# Reading the interface between an antibody Fv and an OmpR/PhoB-type domain

The target was an OmpR/PhoB-type domain-containing protein from unclassified Candidatus Peregrinibacteria, with this sequence: MIATHQATPKEFLIKNVRAASPPASRVEANTFTVECGHLKIDMLTRRFFVGSNFIFLRNKEFSLITYFVKNIGRVVSRTQILEEVWDRNIFCPTNTVDVHVSSLRRKIKKHLKHDLIKTVHCVGYIFEI

The starting binder was an antibody Fv with these variable domains: VH: EVQLQESGPSLVKPSQTLSLTCSVTGDSVTSGTSNWIRKFPGNKLEYMGYISYKGRIYYNPSLESRISITRDTSKNQYYLQLNSVTTEDTATYFCARDTRKGPFVYWGQGTTLTVSS VL: QAVVTQESALTTSPGETVTLTCRSSTGAIGGGLIANWVQEKPDHLFTGLIGGTNKRIPGVPARFSGSLIGDKAALTITGAQTEDEAIYFCALLDDDDYVFGGGTKLTVL

A model of the two together, with the target as the first chain:
């Protein structure tokens, strides 16, 4: 039994590790929980669910699915994914994106038989429900 | 020519807070990712964390409870704060910057910090 | 956290080809594990050499190259020069974090 608002040290730890001020235009109510088909993303706790099943995601996998949901129905290139999710001004081989997408697909397929992340050959990826 | 220079105290007592500054010339702190790295006696390197060109922060989990990385774009500087230091924090501290062409392209000279009573 | 292993020391001669390796305790390097190489010369003179496992940073002499050999990353110096005497660190990127190897001291006699 734990009240969600007077919540765990985890919520305080997330808040306390921010070093830069968030933009004033941050959408607070819409960014805590995002539901998309069978997917649920809890932005506050950084938890990901397929149906009722909690799925552990590595930091980049969580950022990646969040980016895909944000861009639902749009083709995003491997370069765009590197710029936005791998927020380092580099240089990472684009196949690191492919490795993370593969891992994310595998984790979702354990609980949902439909492919949500589709490869667009020589271009990138598209996320569709 | 891009140059980085670390500055701060050379001696800090246990339990105090270490504060270091990296001054950047020849490039903007917002044009690339800014890193902190330290080298312990015995030549072991430890990655401490970054502030990205967009302002996103990452900290090494082993330091997460004690570390803060910030920047001041008007002064073209970025900063390291390490709280509650112990003698195990004795090291040479480096700032290093990525470019779009690769990681750790530019480094400062390093500043040696001793934590001692 | 991974343990990144490098040779502690290697010796070569001017004009010879030498290969330094980098191994991760957590698995094969490539794809999600990205190797980067940094050179340290005396008095803490650090510079980046290789990013993205095999991408030479501009300004780095062409004799330096990065590659994968089996499960390991490799830094090859083709035609070593006396000024290449230095310590070479592998910086392994996994997710957002770097883990440095212990460094390889290269002696050029």
């Amino acid at each position: 039994m734990i009240a969600t608002h007077q919540a765990t040290p985890k919520e305080f730890l997330i808040k306390n590790v921010r070093a830069a001020s968030p933009p004033a235009s941050r959408v607070e109510a819409n960014t805590f929980t995002v539901e998309c088909g069978h997917l649920k993303i809890d932005m506050l706790t950084r938890r990901f669910f397929v149906g009722s099943n909690f799925i552990f995601l590595r930091n980049k996998e969580f950022s990646l699915i969040t980016y895909f949901v944000k861009n639902i129905g749009r083709v995003v290139s491997r370069t765009q994914i590197l710029e936005e999710v791998w927020d380092r001004n580099i240089f990472c081989p684009t196949n690191t994106v492919d490795v993370h997408v593969s891992s994310l697909r595998r984790k979702i397929k354990k609980h949902l038989k439909h492919d949500l992340i589709k490869t667009v050959h020589c271009v990138g990826y598209i996320f569709e429900i | 020519e891009v140059q980085l220079q670390e500055s701060g105290p050379s001696l800090v007592k246990p339990s105090q807070t270490l504060s270091l500054t990296c001054s950047v010339t020849g490039d903007s702190v917002t044009s690339g990712t800014s890193n902190w790295i330290r080298k312990f006696p015995g030549n072991k390197l430890e990655y401490m964390g970054y502030i990205s060109y967009k302002g996103r922060i990452y900290y090494n989990p082993s330091l997460e409870s004690r570390i803060s990385i910030t920047r001041d774009t008007s002064k073209n500087q970025y900063y390291l704060q390490l709280n509650s230091v112990t003698t195990e924090d004795t090291a040479t501290y480096f700032c290093a910057r990525d470019t779009r062409k690769g990681p750790f392209v530019y480094w400062g000279q390093g500043t040696t910090l001793t934590v001692s009573s | 956290q991974a343990v990144v292993t490098q040779e502690s020391a290697l010796t070569t001669s001017p004009g010879e080809t030498v290969t330094l390796t980098c191994r991760s305790s957590t698995g094969a390097i490539g794809g999600g594990l990205i190797a980067n190489w940094v050179q340290e010369k005396p008095d803490h003179l650090f510079t980046g050499l290789i990013g993205g496992t095999n991408k030479r940073i501009p300004g780095v002499p062409a004799r330096f190259s990065g590659s994968l050999i089996g499960d390991k990353a490799a830094l090859t110096i083709t035609g070593a020069q006396t000024e290449d005497e230095a310590i070479y660190f592998c910086a392994l990127l996994d997710d957002d974090d770097y883990v440095f190897g212990g460094g390889t001291k290269l002696t050029v006699l």

Binder residues carry the prefix HC for the heavy chain or LC for the light chain, and residues without a prefix belong to the target. Numbering runs sequentially along each chain and follows no antibody scheme. All structures and binding effects described here were computed, not measured.

The site centred on a target loop running from D87 to P93, with charged residues at one end and the nonpolar I90, F91, C92 and P93 at the other. Next came a helix bearing N95, T96, V99 and H100, while R58 led into another helical stretch at N59 and K60. In the starting model, CDR-H2 gathered around D87 and R88, and CDR-H3 reached E83 and F91. CDR-L1 lay against C92, P93 and T96, and an acidic run in CDR-L3 faced R58, N59 and K60.

A script chose the edits. Each mutant was built on the best design so far, called the working design, and compared with it.

## CDR-L3 and CDR-L1 around R58

The LC D95A mutant was predicted to bind far less strongly than the starting design, and was discarded. The aspartate had rested against R58, N59 and K60 and hydrogen-bonded to the K60 backbone. With alanine, the complex could not be modelled reliably, so there were no new contacts to inspect. A carboxylate suits both positive neighbours and exposed backbone amides, and a methyl group plausibly offered this patch too little.

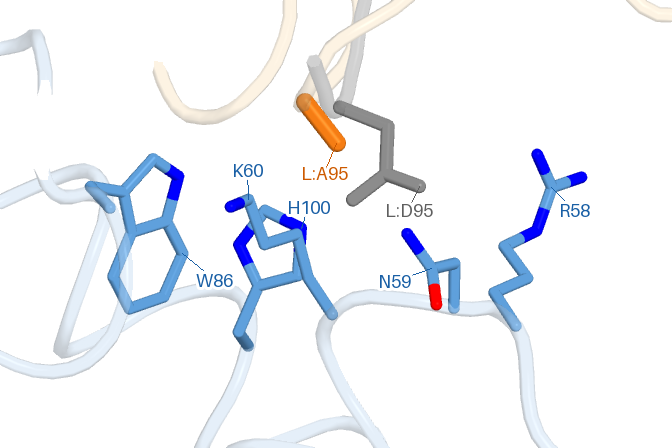
LC D95A beside target R58, N59 and K60, with the old side chain in gray, the new one in orange and target residues in blue. Dashes in these pictures mark polar contacts in a single prediction; the discussion ignores those that don't recur across predictions.

When LC G32M was put into the binder, predicted affinity rose sharply. The glycine had only grazed V99 and H100, whereas methionine settled against both and against R58. Its long, flexible, nonpolar side chain probably covered helix surface that glycine had left bare. The pose shifted too: LC G30 gained a backbone hydrogen bond to N95 and HC R100 bonded to the R88 backbone, while LC I34 drew away from C92 and T96. This mutant became the working design.

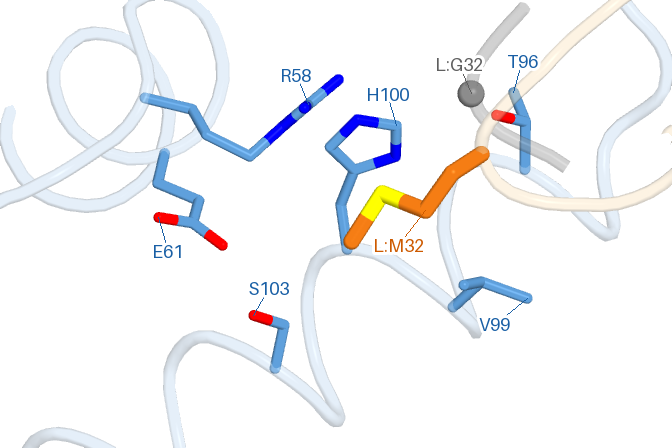
LC G32M with target R58, T96, V99, H100 and S103.

## CDR-H2 and CDR-L2

Compared with the working design, the binder carrying HC R56I/Y59G showed essentially no change in predicted affinity. HC R56 had formed a salt bridge with D87 but also sat near the positive K60. Isoleucine gave up both the attraction and the repulsion, and leaned on Q6 and F12 in a shifted pose. HC position 59 had no steady contact before or after. Elsewhere, HC Y53 lost N89, and HC R100 lost its E83 salt bridge and its packing against R88. Gains and losses may have cancelled, and neither edit was kept.

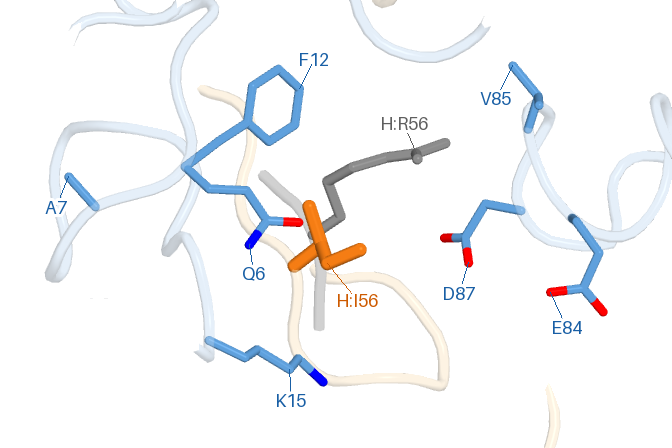
HC R56I with target Q6, F12, E84 and D87.

Under LC T53N, computed affinity went up. The threonine had made no lasting contact with the target, and asparagine merely brushed P93. The pose shifted, and HC Y53 came away from N89. These contacts did not explain the gain. The edit joined LC G32M in the working design.

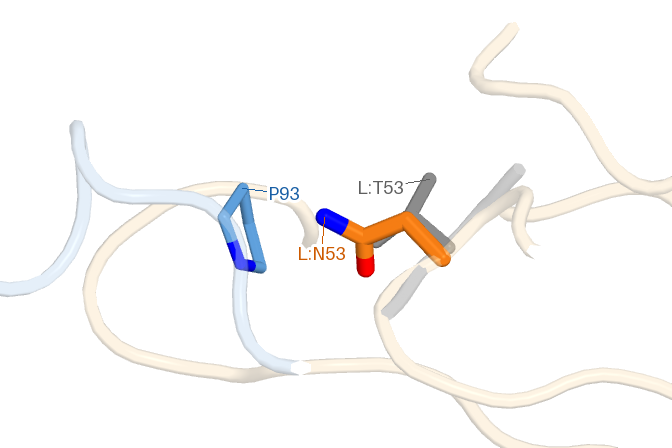
LC T53N beside target P93.

## The R58–K60 patch and the loop around F91

In the presence of HC Y58T/LC D95T, modelled binding appeared greatly diminished. HC Y58 had touched N59 only lightly, and its replacement made no steady contact. LC D95 had been hydrogen-bonded to the backbone of N59 and K60, but threonine simply lay against K60. LC I34 regained C92, and HC R100 no longer sat close to the like-charged R88, evidently without making up the difference. Given the alanine result, losing the aspartate was the likelier cause, although the paired edits could not be separated. Both were dropped.

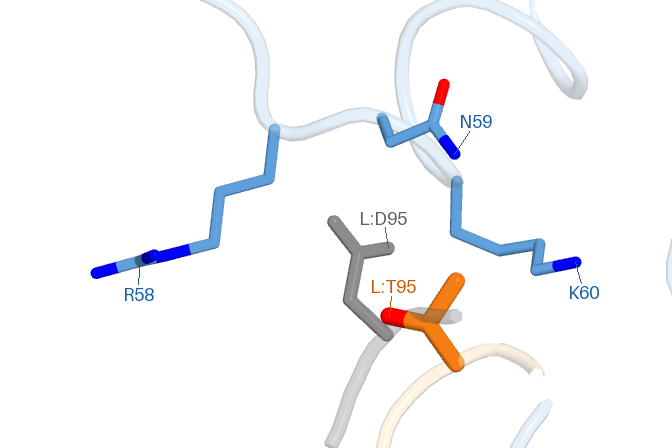
LC D95T with target R58, N59 and K60.

In the LC I34V/N36L mutant, predicted recognition of the target was poorer. LC I34 had rested on P93, and the smaller valine reached C92 as well. LC N36 had skimmed F91, a contact that leucine did not maintain. Such small differences gave no clear reason for the decline, and neither edit could be blamed alone. The working design stayed as it was.

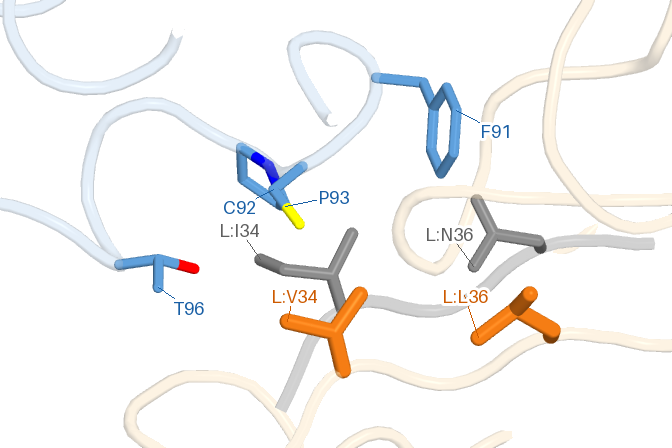
LC I34V/N36L with target F91, C92, P93 and T96.

The HC R100Y mutant was expected to bind about as strongly as the working design. Arginine had paired with E83 and lain against I90, at the price of sitting near the positive R88. Tyrosine made only glancing contact with N89 and F91. An arginine caught between attraction and repulsion may have contributed little overall. The edit was not adopted.

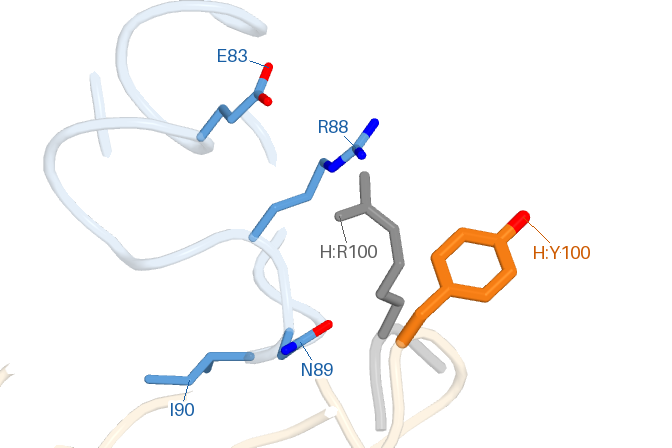
HC R100Y with target E83, R88, N89 and I90.

With LC D95K in the binder, predicted affinity fell steeply. The aspartate had fitted against R58 and N59 and bonded to the backbone of N59 and K60, while the lysine mutant gave no dependable pose. Lysine cannot accept those hydrogen bonds, and it would bring positive charge to a patch that already carried it. Alanine, threonine and lysine all lack the carboxylate, which offered the simplest common explanation. LC D95 was retained.

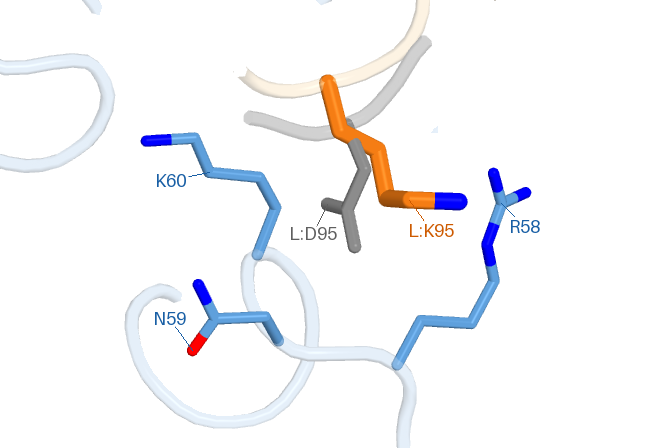
LC D95K with target R58, N59 and K60.

## CDR-L1 along the N95 helix

Relative to the working design, the binder carrying LC G31Q showed a loss of predicted affinity. Glutamine preserved the glycine's backbone hydrogen bond to T96 and added contact with N95 and V99. However, the neighbouring LC G30 lost its bond to N95, and HC P103 left F91 as LC K55 moved against it. The added side chain may have disturbed the surrounding fit by more than its own contacts were worth. The mutant was set aside.

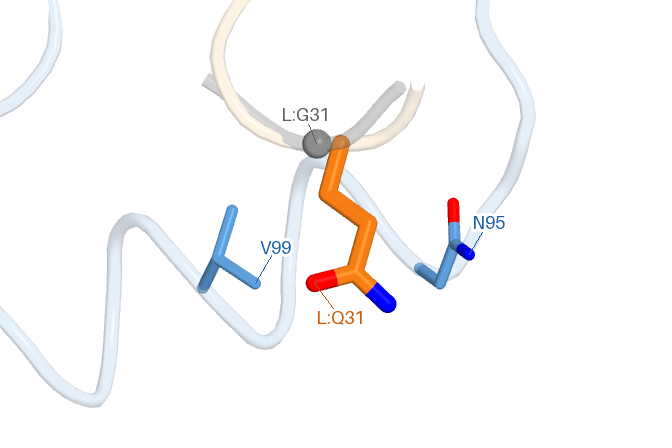
LC G31Q beside target N95 and V99.

Under LC G30K, computed affinity went down. The glycine's backbone hydrogen bond to N95 disappeared, and lysine found no steady partner. LC G31 also lost its bond to T96, although LC I34 picked up C92. Glycine permits backbone angles that other residues resist, so this stretch may have relied on its glycines to present its backbone to the helix. The edit was not carried forward.

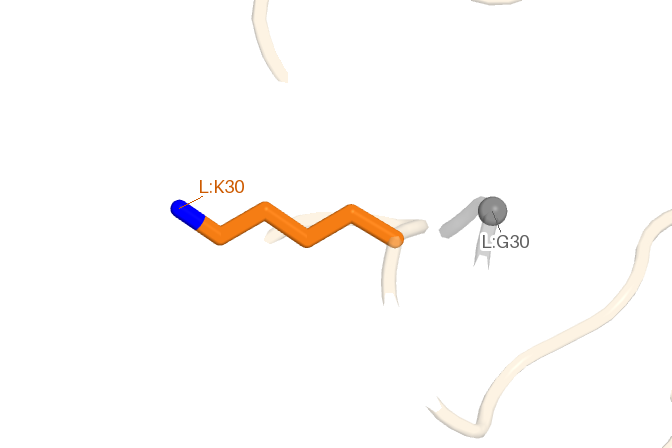
LC G30K, with no target residue near enough to be drawn.

## The heavy chain from E83 to F91

In the presence of HC K54R, modelled binding appeared unaffected. Lysine had formed a salt bridge with E84, while arginine hovered at the edge of E83, E84 and D87. Surface salt bridges compete with water and are often worth little, and the positive charge remained near the acidic patch in any case. The working design kept its lysine.

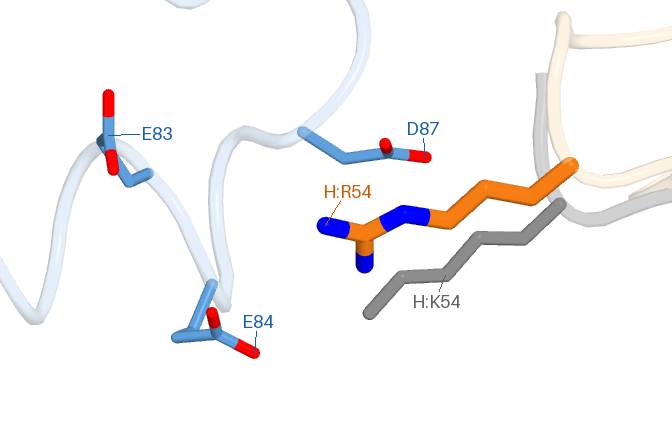
HC K54R with target E83, E84 and D87.

In the HC K101W mutant, predicted recognition was intact but no better. Lysine and tryptophan alike made only marginal contact with F91, so a large aromatic ring did not bring close packing with it. HC R100 lost both its salt bridge to E83 and its unfavorable closeness to R88, changes that may have offset each other. This edit was also left behind.

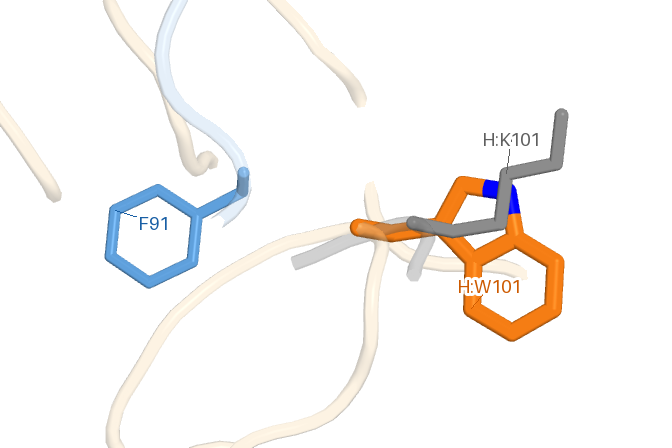
HC K101W beside target F91.

The HC S52D/LC D97N mutant was predicted to bind more strongly than the working design. HC S52 had lain against D87, whereas aspartate lay against R88 in a shifted pose. HC Y50 now met R88 with packing and a hydrogen bond, and HC Y53 hydrogen-bonded to D87. The like-charge approaches of HC R56 to K60 and HC R100 to R88 disappeared, as did the latter's salt bridge to E83.

An acidic side chain near R88 made chemical sense, and LC position 97 had no steady target contact in either form. Still, a residue can shape its loop without touching the target, so the credit belonged to the pair. Both edits entered the working design.

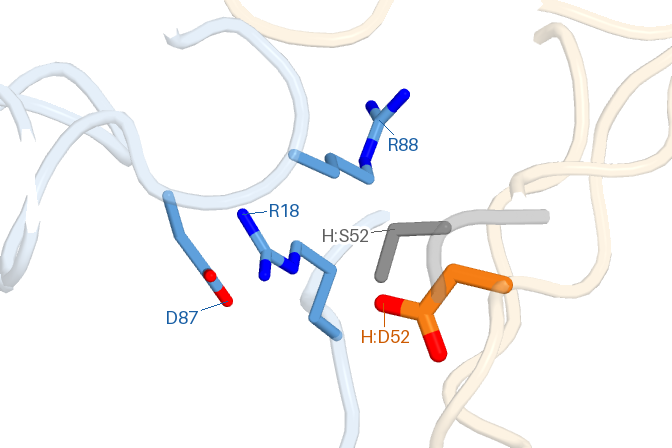
HC S52D with target R18, D87 and R88.

## Both ends of the D87–P93 loop

When LC I34Y was introduced, predicted affinity fell a long way. Tyrosine lay against C92 and P93 just as isoleucine had, but the pose moved. HC Y50 and HC D52 lost their hold on R88, and HC D52 ended up near the negative D87. New contacts from LC K55 to F91 and the C92 backbone did not compensate. The bulkier ring probably displaced the binder, with much of the cost paid on the other chain. LC I34 stayed.

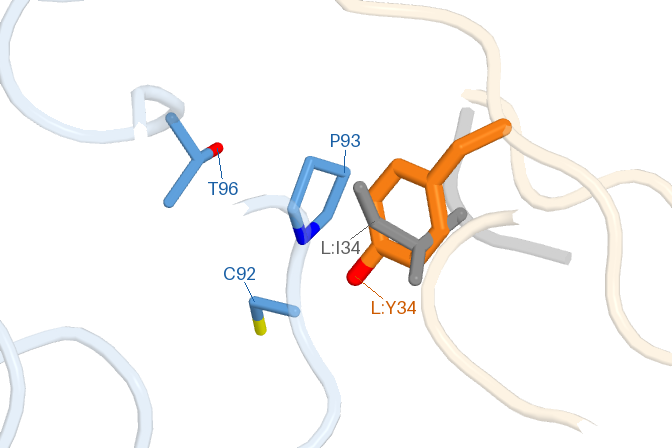
LC I34Y with target C92, P93 and T96.

Against the working design, the binder carrying HC Y50E/LC G30A showed no appreciable change in computed affinity. Glutamate replaced the tyrosine's packing and hydrogen bond at R88 with a salt bridge. HC Y58 took up packing and hydrogen bonding with R88, and LC D96 paired with K60. Meanwhile, alanine lost the glycine's backbone bond to N95 and only brushed V99. The new interactions may have balanced the lost ones, and neither edit was kept.

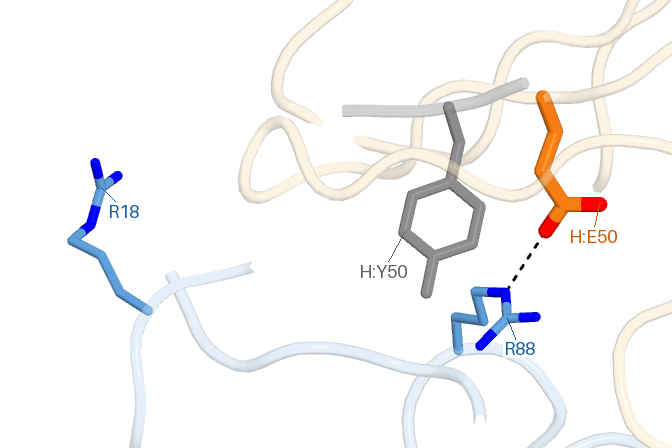
HC Y50E with target R18 and R88.

Under HC Y50E/LC L93S, predicted affinity went down. This time the glutamate found no steady partner, and serine lost the contact that LC L93 had made with N89 and F91. In the shifted pose, HC D52 moved from R88 to the like-charged D87, HC Y53 lost its bond to D87, and LC D95 no longer packed against N59, although HC K54 paired with E84. Because HC Y50E had been tolerated with a different partner edit, suspicion fell on the loss of leucine's nonpolar bulk, but LC L93S was never tested alone. The pair was discarded.

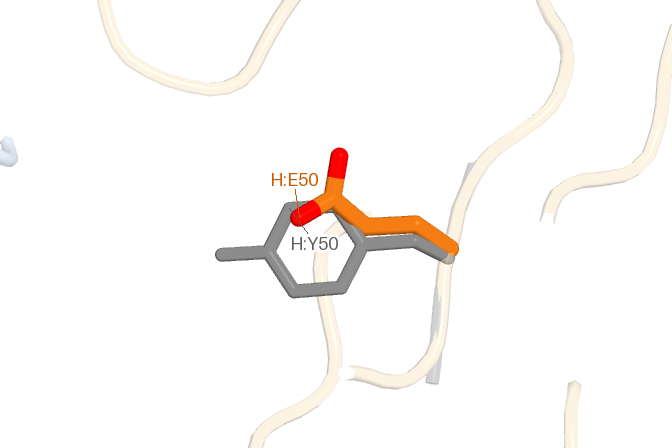
HC Y50E, with the old binder laid onto the new pose and no target residue near enough to be drawn.

In the presence of HC D52N/R100E, modelled binding appeared diminished. Asparagine hydrogen-bonded to D87 instead of resting against R88, and glutamate only skimmed I90 and F91 where arginine had lain against I90. The pose shifted, breaking the hydrogen bonds from HC Y50 to R88 and HC Y53 to D87. LC I34 also lost C92, while LC D96 gained a salt bridge to K60. The result fitted a role for negative charge at HC position 52, but the charge reversal at HC position 100 could also have been responsible. Neither edit was adopted.

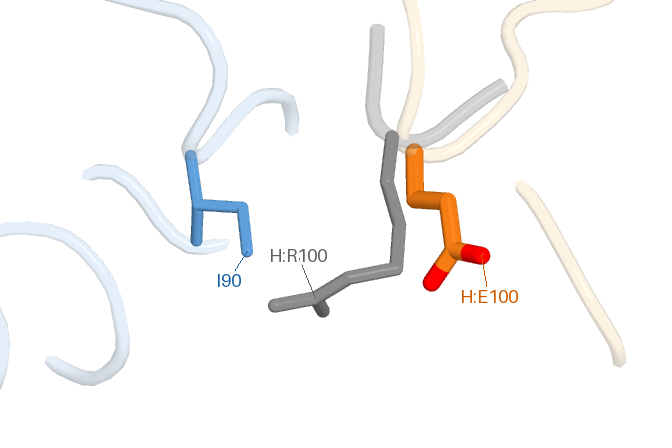
HC R100E beside target I90.

## The whole interface

The best design carried HC S52D and LC G32M/T53N/D97N. It was predicted to bind far better than the start, and its interface was modelled with confidence.

Its sequence was: VH: EVQLQESGPSLVKPSQTLSLTCSVTGDSVTSGTSNWIRKFPGNKLEYMGYIDYKGRIYYNPSLESRISITRDTSKNQYYLQLNSVTTEDTATYFCARDTRKGPFVYWGQGTTLTVSS VL: QAVVTQESALTTSPGETVTLTCRSSTGAIGGMLIANWVQEKPDHLFTGLIGGNNKRIPGVPARFSGSLIGDKAALTITGAQTEDEAIYFCALLDDDNYVFGGGTKLTVL

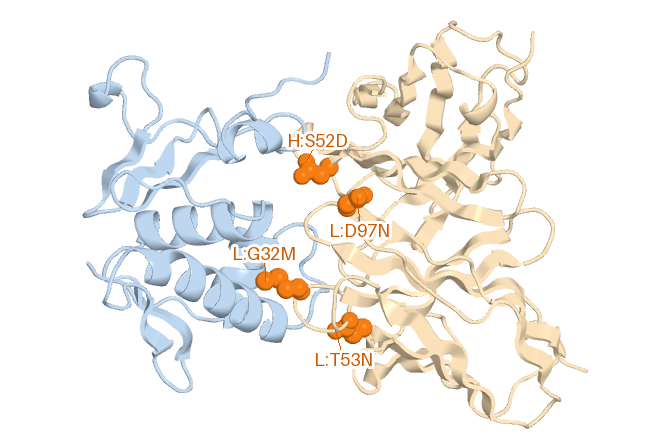
The final complex, with the target in pale blue, the binder in pale orange and side chains that differ from the start as orange spheres.

At R58, N59 and K60, the predictions favored an acidic CDR-L3, above all an aspartate at LC position 95 that could bond to the target backbone. Every mutant that replaced it fared far worse. Along the helix they favored methionine at LC position 32 against V99, H100 and nearby R58, preceded by glycines whose backbone reached N95 and T96. Around F91, C92 and P93, they favored medium-sized aliphatic side chains at LC I34 and LC L93. Asparagine at LC position 53 also helped, for reasons the contacts left open.

At D87 and R88, the predictions favored HC D52, introduced together with LC N97, and hydrogen-bonding tyrosines at HC positions 50 and 53, although glutamate could stand in at position 50 in one setting. The basic residues at HC positions 54, 56, 100 and 101 each tolerated a replacement without gain. The changes to avoid, on these predictions, were removing the LC D95 carboxylate, placing long side chains at LC positions 30 or 31, crowding LC position 34 with an aromatic ring, and combining edits that drew CDR-H2 away from R88.